The target was the HTH-type transcriptional repressor NsrR from Bacillales.

Target sequence: MSEKVSSIMWFSLAVQALLVLADHDGLCNSNKLADKLDSESGFLRKILSNLVKAGLIQAKEGRDGGYSLAKNPEQIILADIYAAIKSEPFSKGFLDVNDKKCFQPSSREALCGLKNEMESWIIQGLEQKTIADLLSKS

Starting minibinder: SVVDVVEALEDFLERMADIYEKVVRAFLRELRRGGRSESFDEDEVRRAMQAPWQDFIEYLQRRRQ

All structures and binding effects described here were computed, and none was measured.

The first mutant changed the binder's V to F at position 6 and F to L at position 40, and computed binding went down sharply. In the starting design, V6 in helix 1 lay against target S12 and Q16, while F40 in the loop between the helices rested on target L114. The mutant could not be placed reliably on the target. A phenyl ring may have been too bulky at position 6, but the two effects could not be separated.

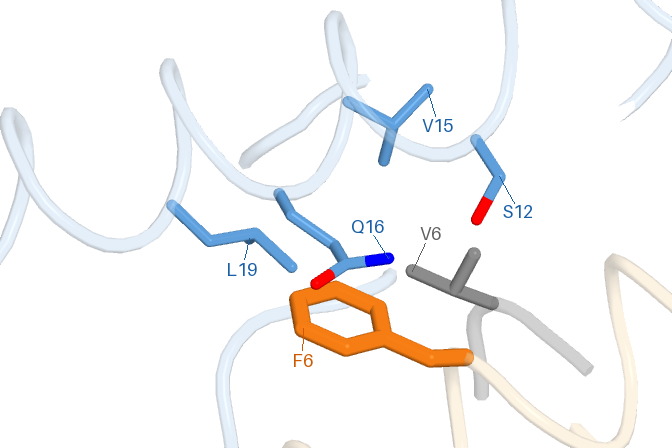
V to F at position 6 beside target S12, V15, Q16 and L19, with the old side chain gray, the new one orange and target residues blue. Each close-up shows one of several predicted models, with close polar atoms joined by dashes; some don't hold up in repeat predictions, and the text doesn't count them.

Changing L to M at position 9, A to D at position 17 and F to H at position 40 also gave a far poorer predicted binder. L9 had sat against target F11 and V15, and A17 had grazed target F94 and L95. With no dependable model of the complex, the cause stayed open, though D17 and H40 would both have brought polar groups to hydrophobic surfaces. The starting design remained the reference.

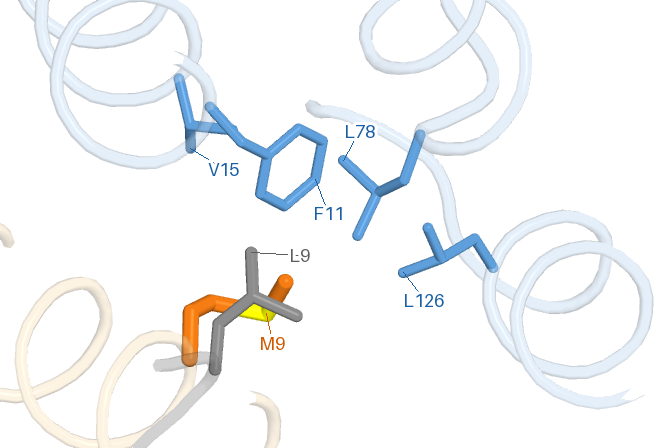
L to M at position 9, with target F11, V15, L78 and L126.

F to L at position 12 with L to M at position 31 left computed binding about level. The smaller L12 lost the ring's contact with target I122, and M31, like the leucine before it, only brushed the target around S107. That I122 contact appeared dispensable, and the reference was kept.

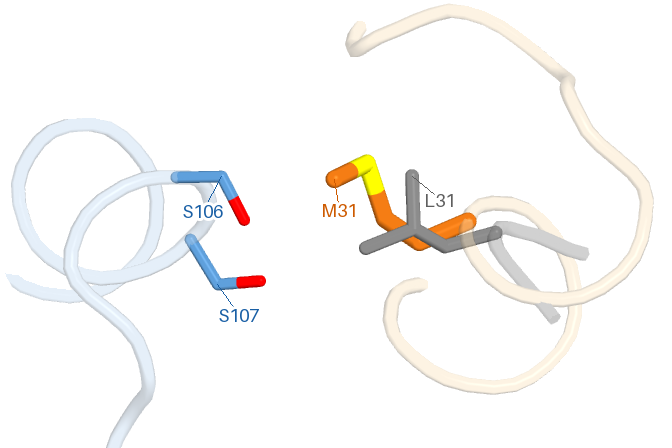
L to M at position 31, near target S106 and S107.

F to Y at both position 12 and position 40 was predicted to improve binding. Y12 only skimmed target W121 and I122. Y40 kept the contact with target L114, extended it to A110 and G113, and formed a hydrogen bond to the L114 backbone. Tyrosine offers a hydroxyl on top of the ring's packing surface, which may have suited this spot, although neither substitution was tested alone. This mutant became the reference.

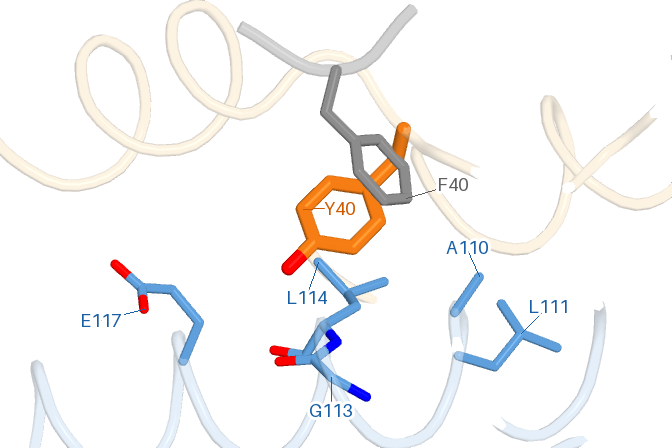
F to Y at position 40, with target A110, L111, G113, L114 and E117.

Computed binding went down with I to V at position 19, R to E at position 25 and V to H at position 45. In helix 1, the shorter V19 hardly reached target M118, and E25 gave up the arginine's contact with target F94. In helix 2, H45 met target L114 and M118 as the valine had, but with a polar ring. Weaker hydrophobic packing around M118 was a plausible cause, and the substitutions were dropped.

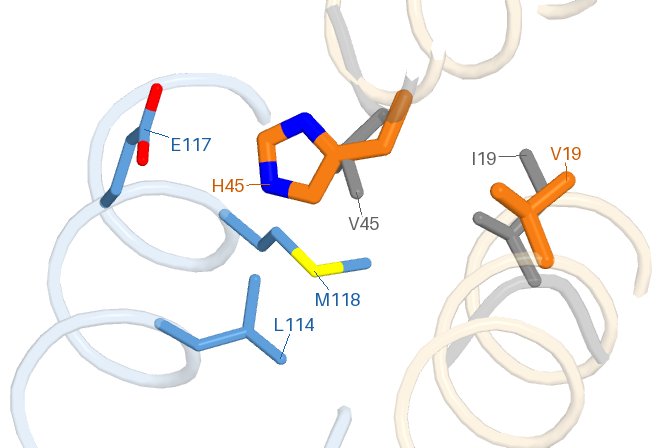
V to H at position 45 and I to V at position 19, with target L114, E117 and M118.

The mutant with E to A at position 21 and M to I at position 49 was a poorer predicted binder than the reference. A21 lost a salt bridge to target K4. M49 in helix 2 had touched target M118 and W121, with a backbone hydrogen bond to W121, whereas I49 kept only the W121 packing. Either the missing charge or the shorter reach of the branched isoleucine could have been responsible.

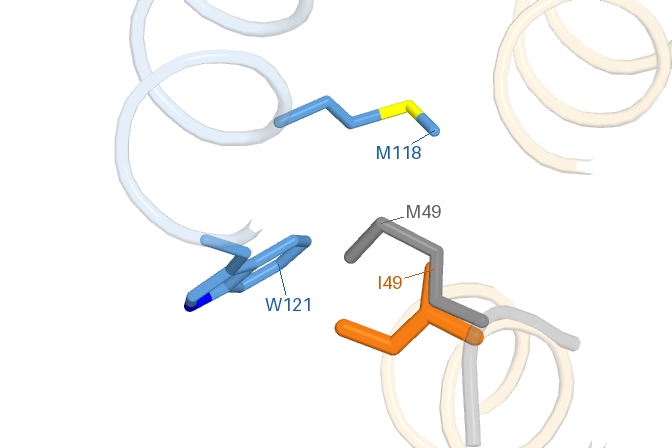
M to I at position 49, beside target M118 and W121.

With V to S at position 2, M to A at position 16 and L to E at position 31, computed binding went up. S2 stayed against target L19, and A16 exchanged the methionine's contacts with target W121 and I122 for one with F90. Where L31 had only grazed target S107, E31 lay against F103 and Q104 and formed hydrogen bonds to S107 and the Q104 backbone. Binder Y20 also gained a hydrogen bond to the backbone of target L111. A carboxylate suits such exposed donors, so E31 may have contributed, though its share was not isolated. All three substitutions passed into the new reference.

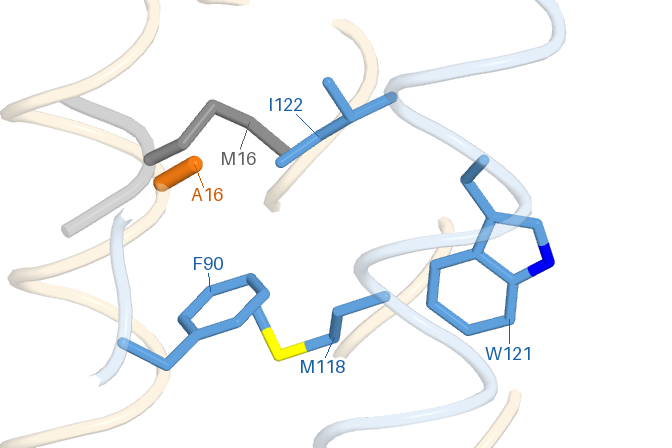
M to A at position 16, among target F90, M118, W121 and I122.

Y to D at position 20 together with R to N at position 63 was predicted to impair binding severely. Y20, midway along helix 1, had nestled among target F90, L111, L114, K115 and M118, and R63 had donated a hydrogen bond to the backbone of target L134. No reliable bound structure emerged. Putting a small charged group in place of a ring in such hydrophobic surroundings seemed the likelier cause, though the shorter N63 may have added to it.

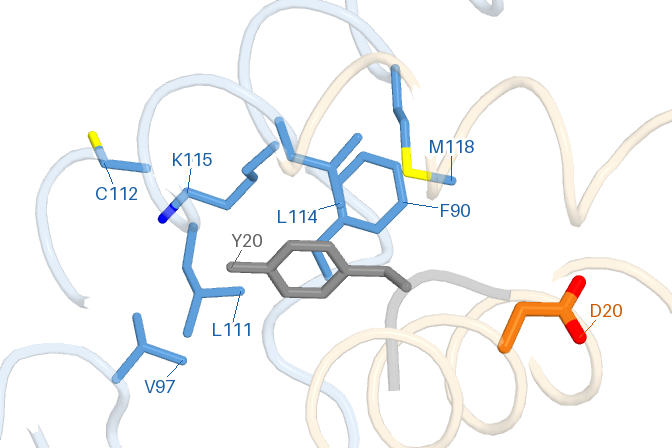
Y to D at position 20, laid onto the earlier design's pose, with target F90, V97, L111, L114, K115 and M118.

V to A at position 5 and E to L at position 42 made no real difference to computed binding. A5 still reached target L134. E42 in helix 2 had sat close to the like-charged target E117, and L42 removed that pairing while touching both E117 and W121. Nearby contacts shifted in helix 1, where S2 left target L19 for S136 and L9 lost target V15. The reference stayed.

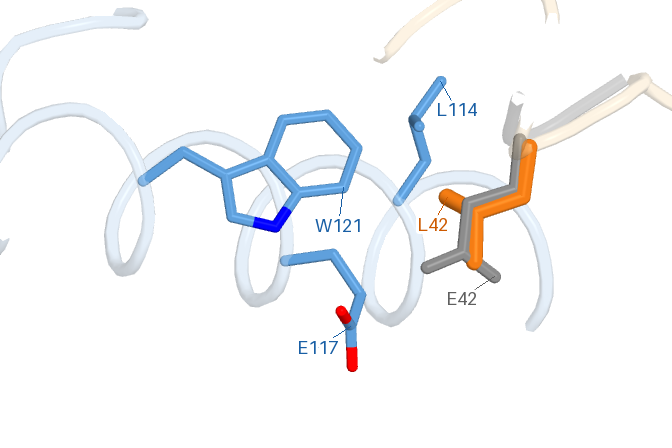
E to L at position 42, with target L114, E117 and W121.

Combining V to A at position 5 with L to A at position 28 gave an about equally good predicted binder. The alanines kept the original contacts, with target L134 and F103 respectively, which suggested that a methyl group was enough at each site.

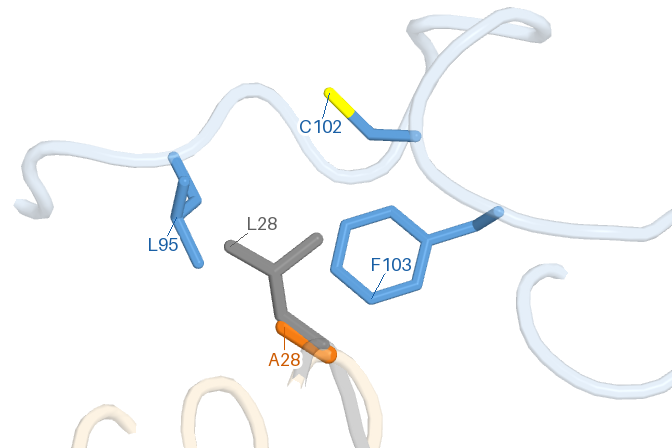
L to A at position 28, next to target L95, C102 and F103.

Computed binding held steady with D to E at position 11 and E to A at position 30. Neither helix 1 position made lasting contact with the target before or after, consistent with the lack of effect.

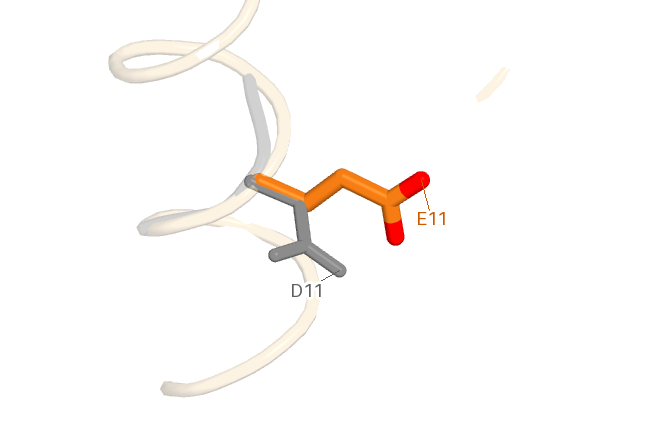
D to E at position 11, with no target residue close enough to be drawn.

Another mutant carried V to A at position 5, L to A at position 28 and S to P at position 37, and was predicted to bind about as well as the reference. The alanines again held their contacts. In the loop, S37 had skirted target S107, and P37 came only loosely against Q104, S106 and S107. The loop apparently accommodated the rigid proline without benefit.

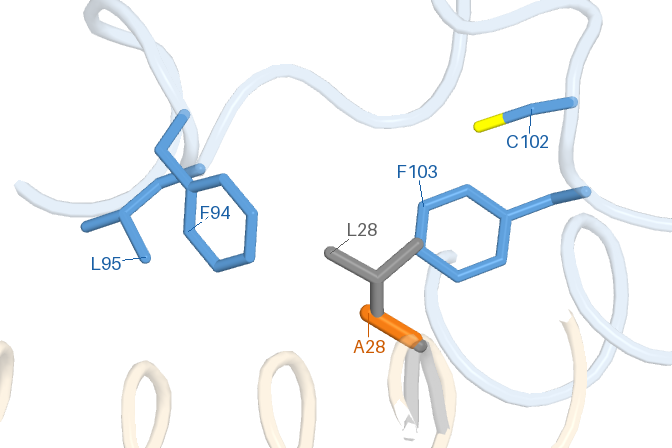
L to A at position 28, with target F94, L95, C102 and F103.

Y to V at position 40 with E to K at position 42 left computed binding essentially unchanged. V40 still touched target A110 and L114 but lost the hydrogen bond to the L114 backbone, while K42 turned the like-charge pairing with target E117 into a salt bridge. A loss and a gain may have cancelled, or both may have been minor. Y40 and E42 were retained.

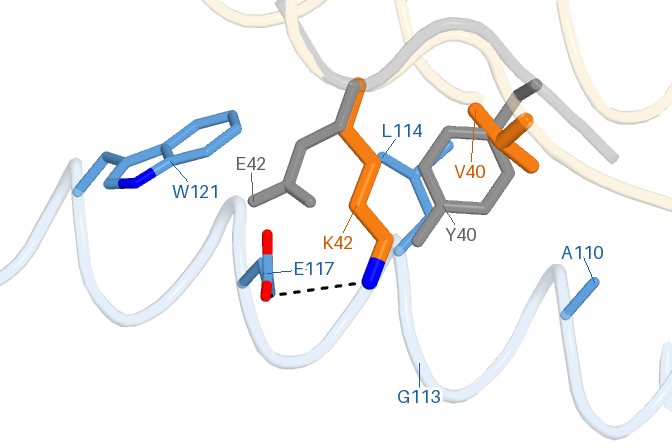
Y to V at position 40 and E to K at position 42, with target A110, G113, L114, E117 and W121.

No appreciable change in computed binding followed L to A at position 28, E to A at position 30 and Q to E at position 50. A28 maintained the contact with target F103, and the other two positions stayed clear of the target. Binder Y40 lost its hydrogen bond to target L114 here as well, hinting that this bond was not essential.

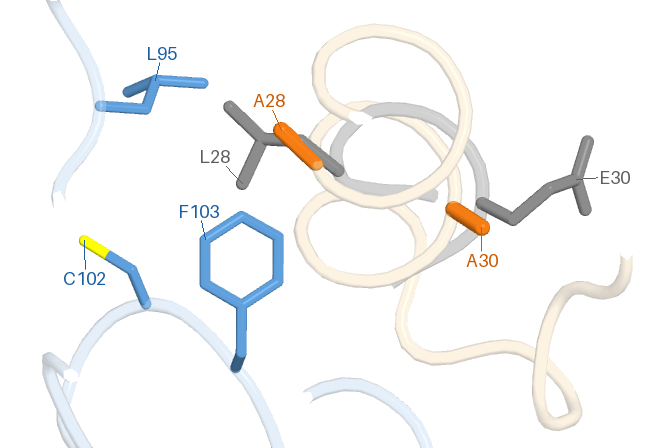
L to A at position 28 and E to A at position 30, with target L95, C102 and F103.

E to D at position 31 and L to K at position 60 produced a much poorer predicted binder. D31 preserved the hydrogen bonds to target Q104 and S107 but, being one methylene shorter, no longer lay against F103. L60 in helix 2 had rested on target K129 and L134, whereas K60 only brushed D133, and binder R63 lost its hydrogen bond to the L134 backbone. Replacing a hydrophobic contact with a positive charge near K129 could explain much of the drop, but D31 could not be excluded.

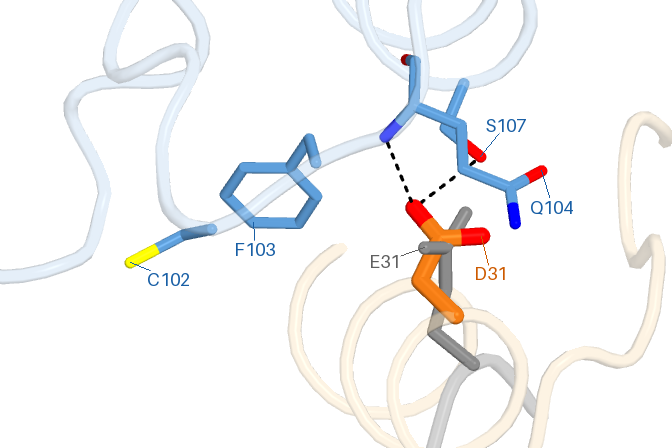
E to D at position 31, with target C102, F103, Q104 and S107.

With V to A at position 5, E to L at position 42 and P to A at position 52, computed binding stayed much the same. A5 remained on target L134, L42 remained on target W121, and position 52 had no stable contact either way. Removing the charge beside target E117 again brought no evident gain.

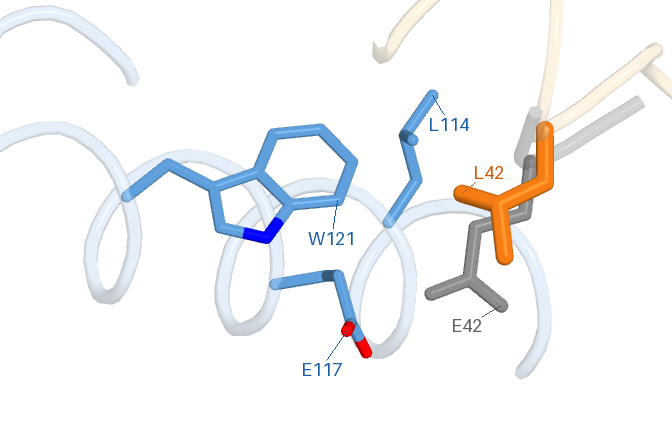
E to L at position 42, beside target L114, E117 and W121.

S to D at position 2 with E to Q at position 10 was predicted to have little effect on binding. D2 kept the contact with target L19 but came near the like-charged target D23. Q10 retained the glutamate's contact with target I8 and its hydrogen bond to target S12, so that bond did not seem to require a charge.

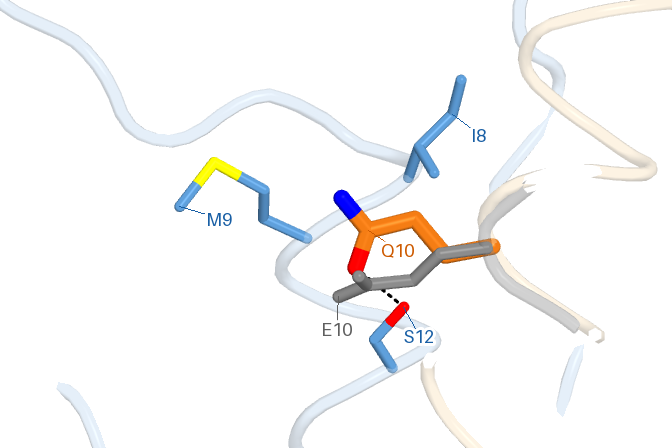
E to Q at position 10, with target I8, M9 and S12.

R to K at position 25 and E to I at position 42 yielded a predicted binder on a par with the reference. K25 lost the arginine's marginal contact with target F94. I42 lay against target E117 and W121, and like leucine it removed the like-charge pairing with no net benefit. The reference was kept.

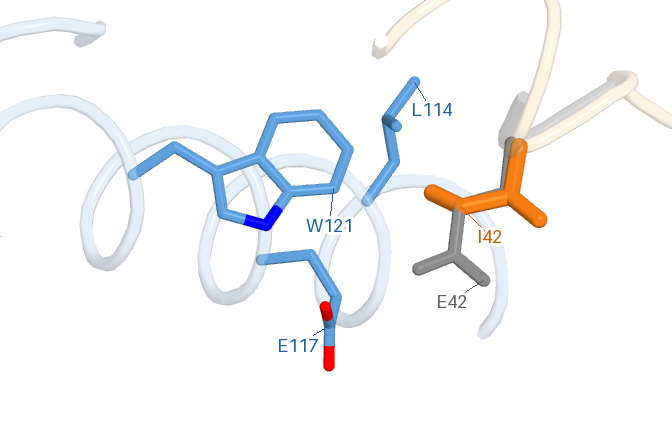
E to I at position 42, with target L114, E117 and W121.

The best design overall was the mutant that introduced S2, A16 and E31 on top of Y12 and Y40. It was a far better predicted binder than the starting design, and its interface was modelled with confidence.

Final sequence: SSVDVVEALEDYLERAADIYEKVVRAFLREERRGGRSESYDEDEVRRAMQAPWQDFIEYLQRRRQ

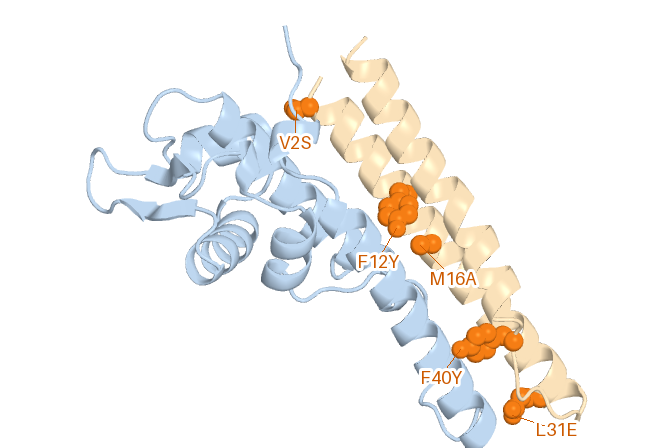
The whole final complex, with the target pale blue, the binder pale orange and side chains that differ from the start as orange spheres.

For this target, the predictions favor a largely hydrophobic face with hydrogen bonds at its edges, though combined substitutions leave individual contributions uncertain. Binder V6, L9 and L13 cover the target helix from I8 to Q16. Y20 supplies an aromatic ring among target F90, L111, L114 and M118, flanked by nonpolar I19, V23, V24 and F27. From helix 2, hydrophobic V45 and M49 cover target M118 and W121, W53 meets G125 and L126, and L60 meets K129 and L134.

At the edges, the predictions favor glutamate at binder position 31, which reaches target F103 while bonding to Q104 and S107, and a side chain at position 40 that packs against target A110 and L114, tyrosine in the best design. R63 and R64 bond to target L134 and D133. Positions 5 and 28 tolerate alanine, position 42 accepts either charge or an aliphatic group, and positions 11, 30, 50 and 52 appear free to vary. The changes to avoid, each seen only in combination, are charged or polar groups at positions 17, 20, 45 and 60, extra bulk at position 6, and shorter side chains at positions 19, 31 and 49.